Q: The target is the Pseudomonadota (4S)-4-hydroxy-5-phosphonooxypentane-2,3-dione isomerase: MEVTLVEINVKPDCIDAFLRVFRENHLGAVQEPGNMRFDVLQDSKIPTRFFIYEAYADEAAVLAHKKTPHYLACVDALEALMSEPRKKTVFNGIFP

The starting nanobody, numbered sequentially, is: EVQLVESGGGLVQAGGSLRLSCVASGIISSNSFMAWYRQPPGNERDWVATIVDDVPIYADSVKGRFTVSRDNAKNTLYLQMNSLEPEDTATYYCWDQKYEIWGQGTLVTVSS

Co-folded model of the target and the binder:
């Protein structure tokens, strides 16, 4: 199981747009055959800081996700909304 | 079966304006996420603008010059292009995320 935590920091005036963009990406991602989790999380104290908690069956499923049109369209729009580049940490699912 | 048909392209002088339309045919409920892309001659397809729940998002290269909008009653997405530059010359494509489809494209040529 491929597990990834993605930190996304959003420009202060772009929070609403970010939520709308990621709602659509979330809807697409959770319908992918290899997707096991796609949680969009907002920091409870820092409204501009978000984490995406992703889990996929294997590496092939992760690669398939990154080729989906909904992922590509999301990444394009996201470039205008972020205050800094995304930060990705990869994990093994030990007790998911 | 949903299809997207772009129109409104053509030849225009630098500094001019054009309005592109993208009409969705078939049964479409209000789509929350639609976008415009463009492909300059001999180059890769570039993102131009996205509209999600009527909230517009623009690439830096077009911000302030282009306006994306839509009329849900007519199932039509618009791109108002002002202050056109030769670098805006491209085939413009409409994208719908719900159905994950592209239109056929409409050519915009901006002469210097």
């Amino acid at each position: 199981m491929e597990v990834t935590l993605v930190e996304i920091n959003v420009k202060p005036d772009c929070i609403d747009a970010f939520l709308r963009v990621f709602r659509e990406n979330h809807l697409g991602a959770v319908q992918e055959p290899g997707n096991m989790r796609f949680d969009v999380l907002q920091d409870s104290k820092i409204p501009t800081r978000f984490f995406i908690y992703e889990a996929y069956a294997d590496e092939a499923a992760v690669l398939a996700h990154k080729k989906t049109p909904h992922y590509l369209a999301c990444v394009d729009a996201l470039e205008a909304l972020m205050s800094e580049p995304r930060k990705k940490t990869v994990f093994n699912g030990i007790f998911p | 079966e949903v299809q997207l048909v772009e129109s409104g392209g053509g030849l225009v002088q630098a500094g001019g304006s054009l309005r592109l339309s993208c009409v969705a045919s078939g049964i479409i409920s209000s789509n929350s996420f639609m976008a415009w892309y463009r492909q300059p001659p001999g180059n890769e397809r570039d993102w131009v603008a996205t509209i999600v729940d009527d909230v517009p998002i623009y690439a830096d290269s077009v911000k302030g010059r282009f306006t994306v909008s839509r009329d849900n009653a007519k199932n039509t997405l618009y791109l108002q292009m002002n202050s056109l530059e030769p670098e805006d010359t491209a085939t413009y494509y409409c994208w719908d995320q719900k159905y994950e489809i592209w239109g056929q494209g409409t050519l915009v040529t901006v002469s210097s």

Where do they meet?

A: Every structure and binding outcome here is computed rather than measured. The site is mainly helical, spanning the target's Asp16 to Glu24 and Pro69 to Leu81. All three nanobody CDRs take part, along with framework Tyr37 and Trp47. Each step mutates the parent, the best nanobody so far.

Q: What comes of Thr50 to Tyr in CDR2, with Glu100 to Met in CDR3?

A: The pair badly underperforms in silico, with no reliable placement on the target. Thr50 rests against the target's Ala77, where a ring may not fit, and methionine cannot reproduce Glu100's hydrogen bond to the target's His70.

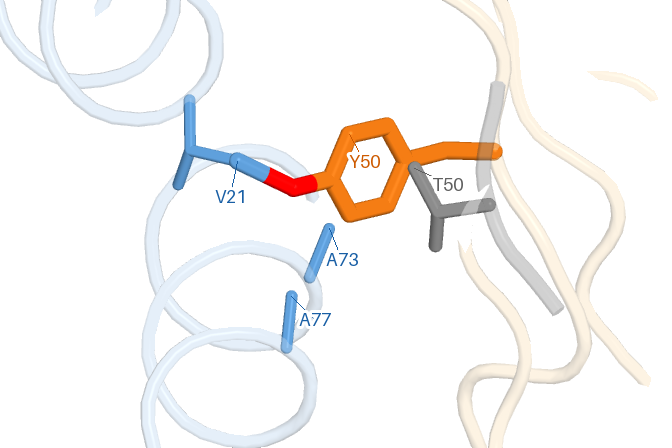
Thr50 to Tyr near the target's Val21, Ala73 and Ala77, with old side chains gray, new ones orange and target residues blue. These views use one predicted model apiece and draw its polar contacts as dashes; the description keeps to bonds found in a majority of the models.

Q: And Phe33 to Val in CDR1, with Tyr58 to Asp in CDR2?

A: This variant underperforms by a wide margin, and its binding mode is uncertain. Phe33 covers the target's Val21, Glu24 and Ala73, a span valine probably cannot fill. Tyr58 only grazes the target's Ala80, though its replacement could also matter.

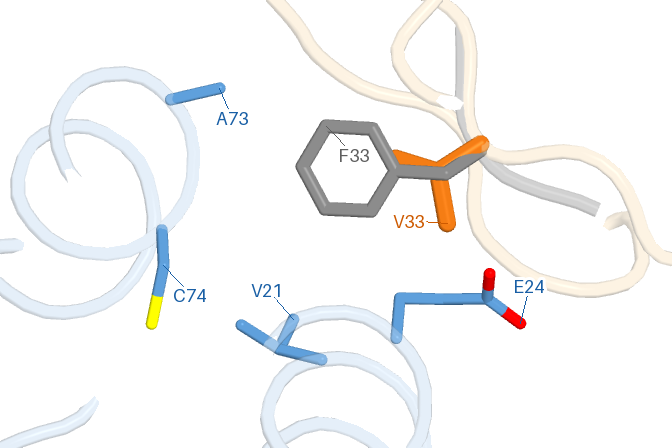
Phe33 to Val, overlaid on the earlier pose, with the target's Val21, Glu24, Ala73 and Cys74.

Q: What about Ile57 to Asp in CDR2, plus Glu100 to Ala?

A: In silico, they underperform severely, leaving no dependable complex. Ile57 lies against the target's nonpolar Ala17 and Leu81, where burying a charge would be costly. Alanine also removes the side chain that bonds to the target's His70.

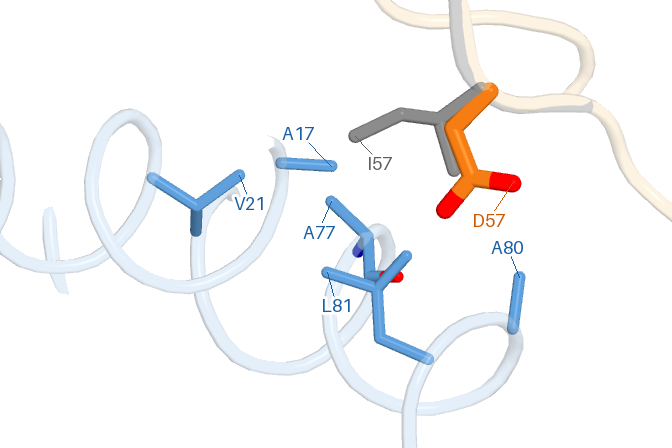
Ile57 to Asp, overlaid on the earlier pose, with the target's Ala17, Ala77 and Leu81.

Q: How does Ser32 to Ile in CDR1 fare with Glu100 to Gln?

A: It outperforms the parent in silico and replaces it. Ser32 skims the target's Arg23, while isoleucine brushes Glu24 as well. Gln100 keeps the contact with the target's Pro69 and the hydrogen bond to His70, so that bond apparently needs no charge. These small differences hardly explain the gain.

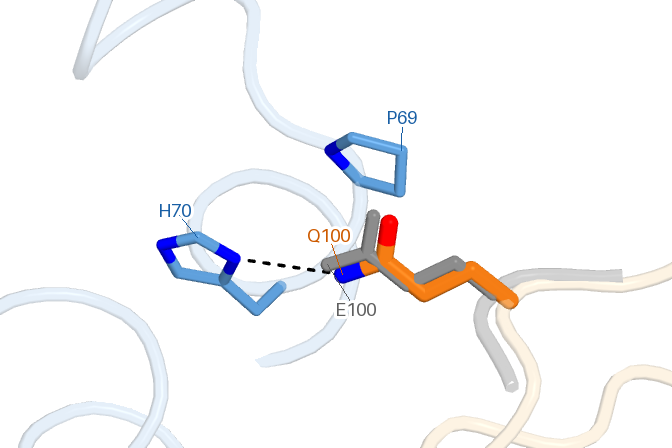
Glu100 to Gln beside the target's Pro69 and His70.

Q: What happens with Val52 to Asp and Asp53 to Ala in CDR2?

A: They underperform heavily, and the predicted docking becomes unreliable. Both original residues lean on the target's Arg20, and Asp53 forms salt bridges to it and Arg23. An acid one position earlier seems no substitute for that arrangement.

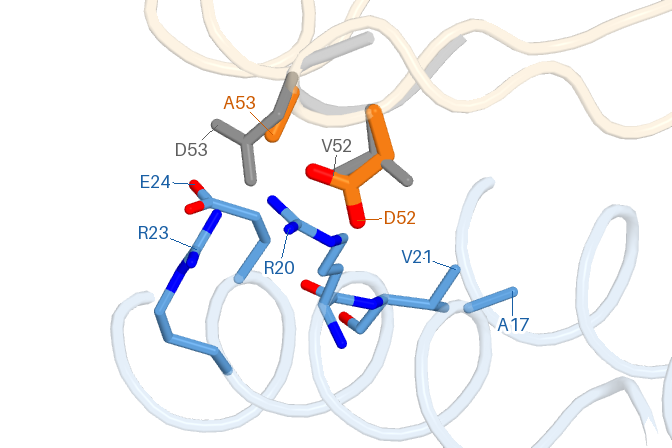
Val52 to Asp and Asp53 to Ala, overlaid on the earlier pose, near the target's Arg20 and Arg23.

Q: And Thr50 to Lys with Tyr58 to Trp?

A: The result underperforms sharply in silico, without a trustworthy fit. Lysine, like tyrosine, may be too large for the space by the target's Ala77. Tryptophan adds bulk at the rim near the target's Ala80, so the cause is ambiguous.

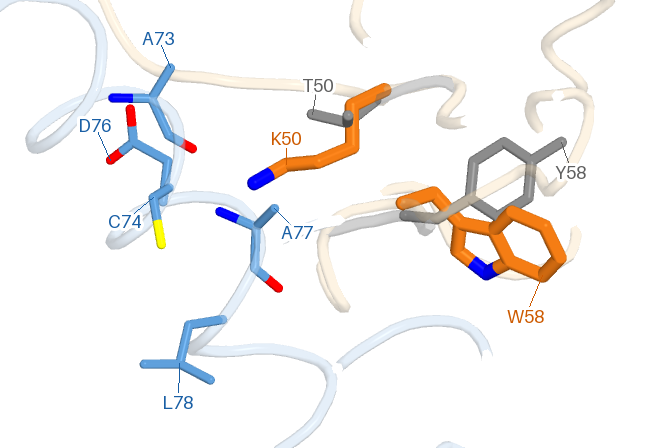
Thr50 to Lys and Tyr58 to Trp, overlaid on the earlier pose, near the target's Ala73, Asp76 and Ala77.

Q: What of Gln97 to His and Gln100 to Phe in CDR3?

A: This combination greatly underperforms the parent, and its position is unresolved. Both glutamines touch the target's His70. Rigid rings may fit there less easily, and phenylalanine cannot supply Gln100's hydrogen bond.

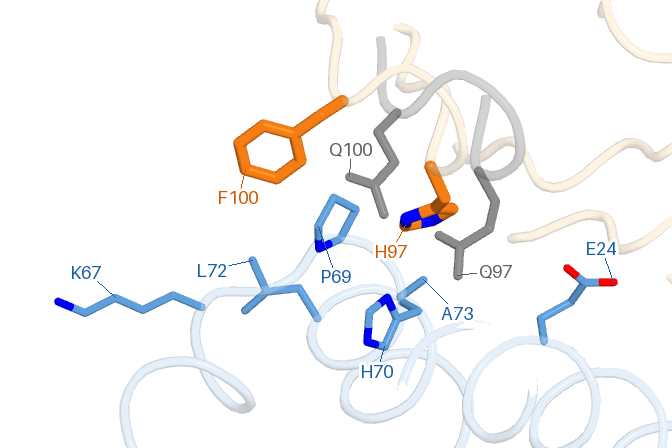
Gln97 to His and Gln100 to Phe around the target's Pro69, His70 and Ala73.

Q: How about Ile32 to Val, with Val55 to Asp in CDR2?

A: They underperform drastically in silico, yielding no convincing complex. Trimming the peripheral Ile32 looks mild. Val55 sits against the target's Ala17 and Arg20, where aspartate would sacrifice nonpolar contact and might be repelled by the target's Asp16.

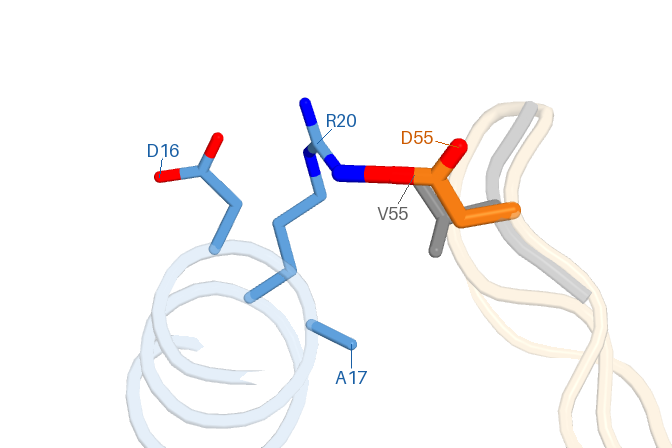
Val55 to Asp beside the target's Asp16, Ala17 and Arg20.

Q: And Ile32 to Asp with Thr50 to Tyr?

A: The variant underperforms by far, with no settled orientation. Tyrosine may crowd the target's Ala77, while Asp32 would put a negative charge near the target's Glu24. Either could be responsible.

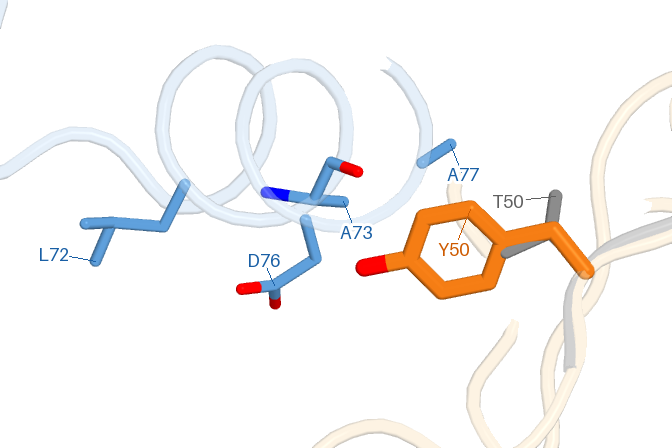
Thr50 to Tyr, overlaid on the earlier pose, with the target's Ala73, Asp76 and Ala77.

Q: What follows from Asp53 to Asn, plus Trp95 to Glu in CDR3?

A: In silico, the pair underperforms steeply and cannot be placed with confidence. Asparagine keeps aspartate's shape but lacks the charge for salt bridges to the target's Arg20 and Arg23. Glutamate removes the broad ring resting on the target's Pro69.

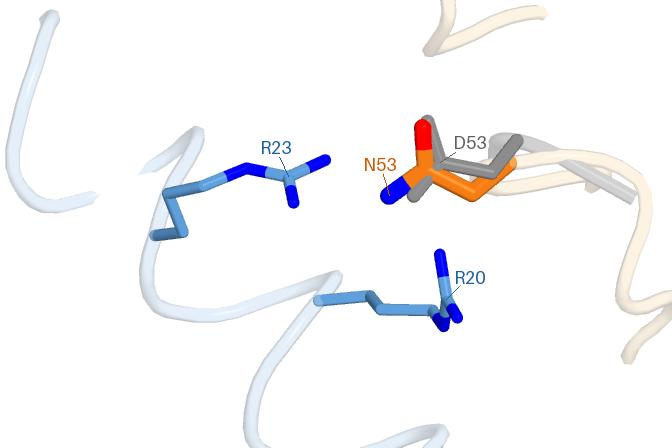
Asp53 to Asn, overlaid on the earlier pose, facing the target's Arg20 and Arg23.

Q: And Ile57 to Glu with Trp95 to Ala?

A: These underperform badly, leaving the interface undefined. Glutamate brings charge to the nonpolar patch at the target's Ala17 and Leu81, and alanine probably leaves the target's Pro69 partly uncovered.

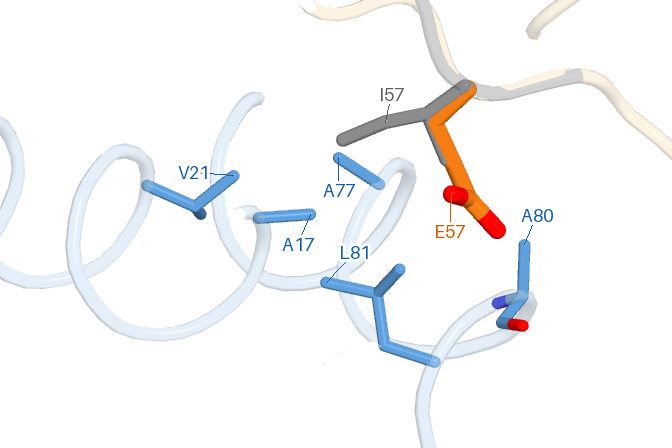
Ile57 to Glu, overlaid on the earlier pose, with the target's Ala17, Ala80 and Leu81.

Q: What do Phe33 to Trp and Gln97 to Leu do?

A: Together they outperform the parent in silico, and both are carried forward. In the parent, Phe33 meets the target's Glu24 and Ala73; tryptophan also reaches Val21, Cys74 and Ala77. Leu97 keeps contact with the target's His70 and adds Pro69. Broader nonpolar coverage plausibly explains the gain, although the binder's Thr50 loses touch with the target's Ala77 and the binder's Lys63 nears the like-charged Lys11 of the target.

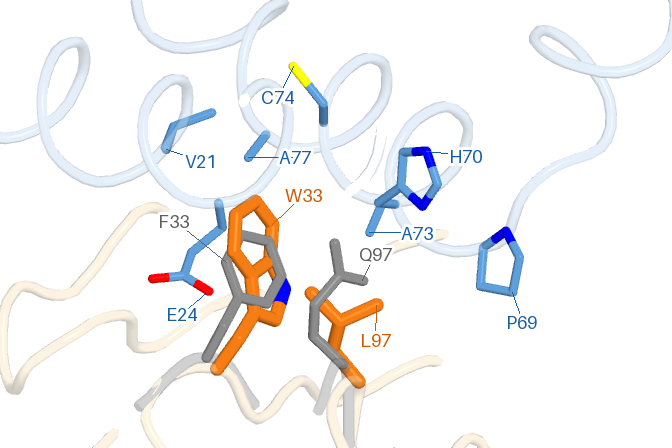
Phe33 to Trp and Gln97 to Leu against the target's Val21, Glu24, Pro69, His70, Cys74 and Ala77.

Q: How do Ile57 to Met and Gln100 to Arg compare?

A: They underperform severely, with no credible docking. Ile57 now nestles among the target's Ala17, Ala77 and Leu81. Methionine is also nonpolar, so its shape may be the problem. Alternatively, a long, charged arginine may not suit Gln100's place by the target's Pro69.

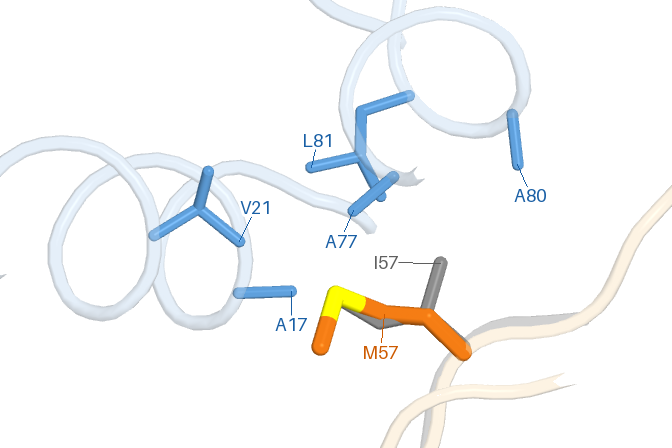
Ile57 to Met, overlaid on the earlier pose, among the target's Ala17, Ala77 and Leu81.

Q: And Val52 to Asp with Gln100 to Val?

A: This design underperforms heavily in silico, its placement doubtful. Even with Asp53 intact, a further acid by the target's Arg20 brings no evident benefit; Val52 may serve by touching the arginine's hydrocarbon stem. The shorter Val100 might also miss the target's Pro69.

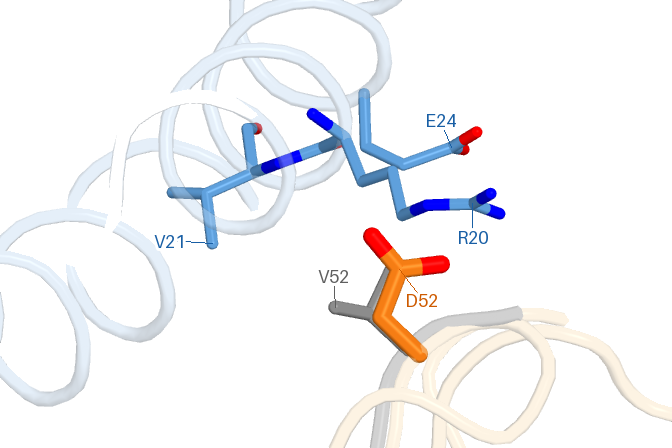
Val52 to Asp, overlaid on the earlier pose, near the target's Arg20, Val21 and Glu24.

Q: What about Ile32 to Ser and Tyr58 to Leu?

A: The pair outperforms the parent in silico and becomes the new one. Ile32 presses against the target's Glu24, whereas the restored serine hydrogen bonds to it, arguably a better match for an acid. Leu58, like tyrosine, just skims the target's Ala80, and Leu97 loses contact with the target's His70. Neither mutation can be credited alone.

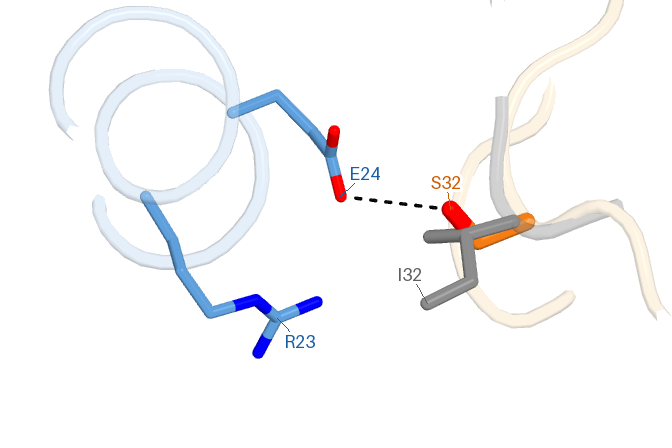
Ile32 to Ser beside the target's Arg23 and Glu24.

Q: And Trp95 to Ile with Leu97 to Ala?

A: In silico, they underperform by a large margin. Trp95 covers the target's Pro69 and Ala73, but isoleucine makes no consistent contact. Leu97 rests on the same proline, while alanine only brushes those target residues. Trp33 also loses the target's Ala77. Nonpolar character without enough bulk appears insufficient here.

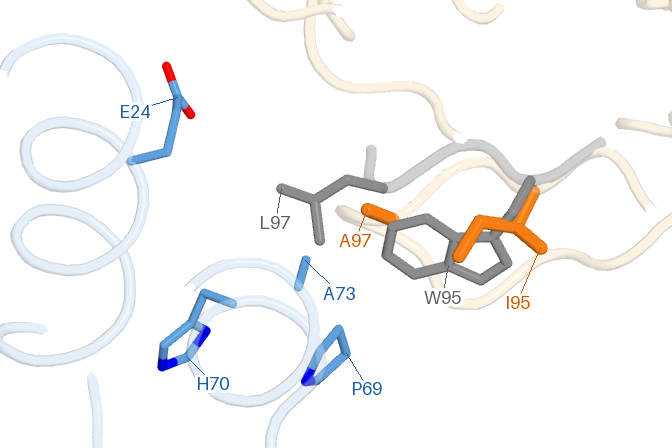
Trp95 to Ile and Leu97 to Ala near the target's Pro69, His70 and Ala73.

Q: Which design comes out best overall?

A: It is the current parent: EVQLVESGGGLVQAGGSLRLSCVASGIISSNSWMAWYRQPPGNERDWVATIVDDVPILADSVKGRFTVSRDNAKNTLYLQMNSLEPEDTATYYCWDLKYQIWGQGTLVTVSS

It carries Phe33 to Trp, Tyr58 to Leu, Gln97 to Leu and Glu100 to Gln, with position 32 back to serine. It far outperforms the start in silico, with a confidently predicted interface.

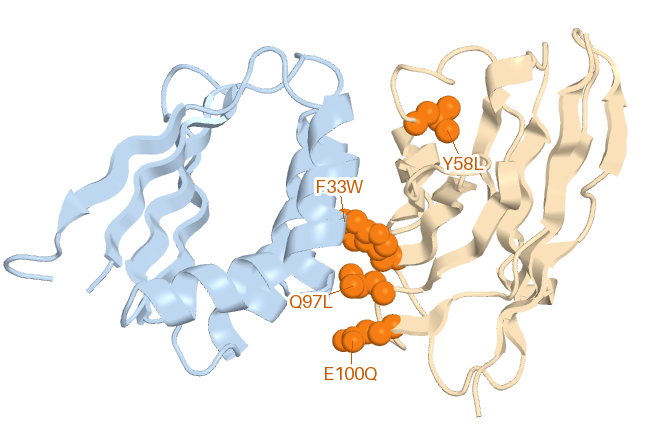
The final complex, target pale blue and binder pale orange, with side chains that differ from the start as orange spheres.

Q: What does this target want from a binder?

A: The predictions favor broad nonpolar coverage: Trp33 across the target's Val21, Ala73, Cys74 and Ala77; Trp95 and Leu97 on the target's Pro69; and branched Val52, Val55 and Ile57 along the target's Arg20, Ala17 and Leu81. The unmutated framework Trp47 covers the target's Asp76, Ala77 and Ala80.

They also favor well-placed polar groups: acidic Asp53 for the target's Arg20 and Arg23, Ser32 and Tyr37 hydrogen bonding to the target's Glu24 and Asp76 respectively, and a neutral glutamine at 100 beside the target's Pro69.

Because mutations come in pairs, individual effects are inferred, but the predictions argue against acids at binder positions 52, 55 and 57, bulk at 50, smaller side chains at 33 and 95, and losing the charge at 53.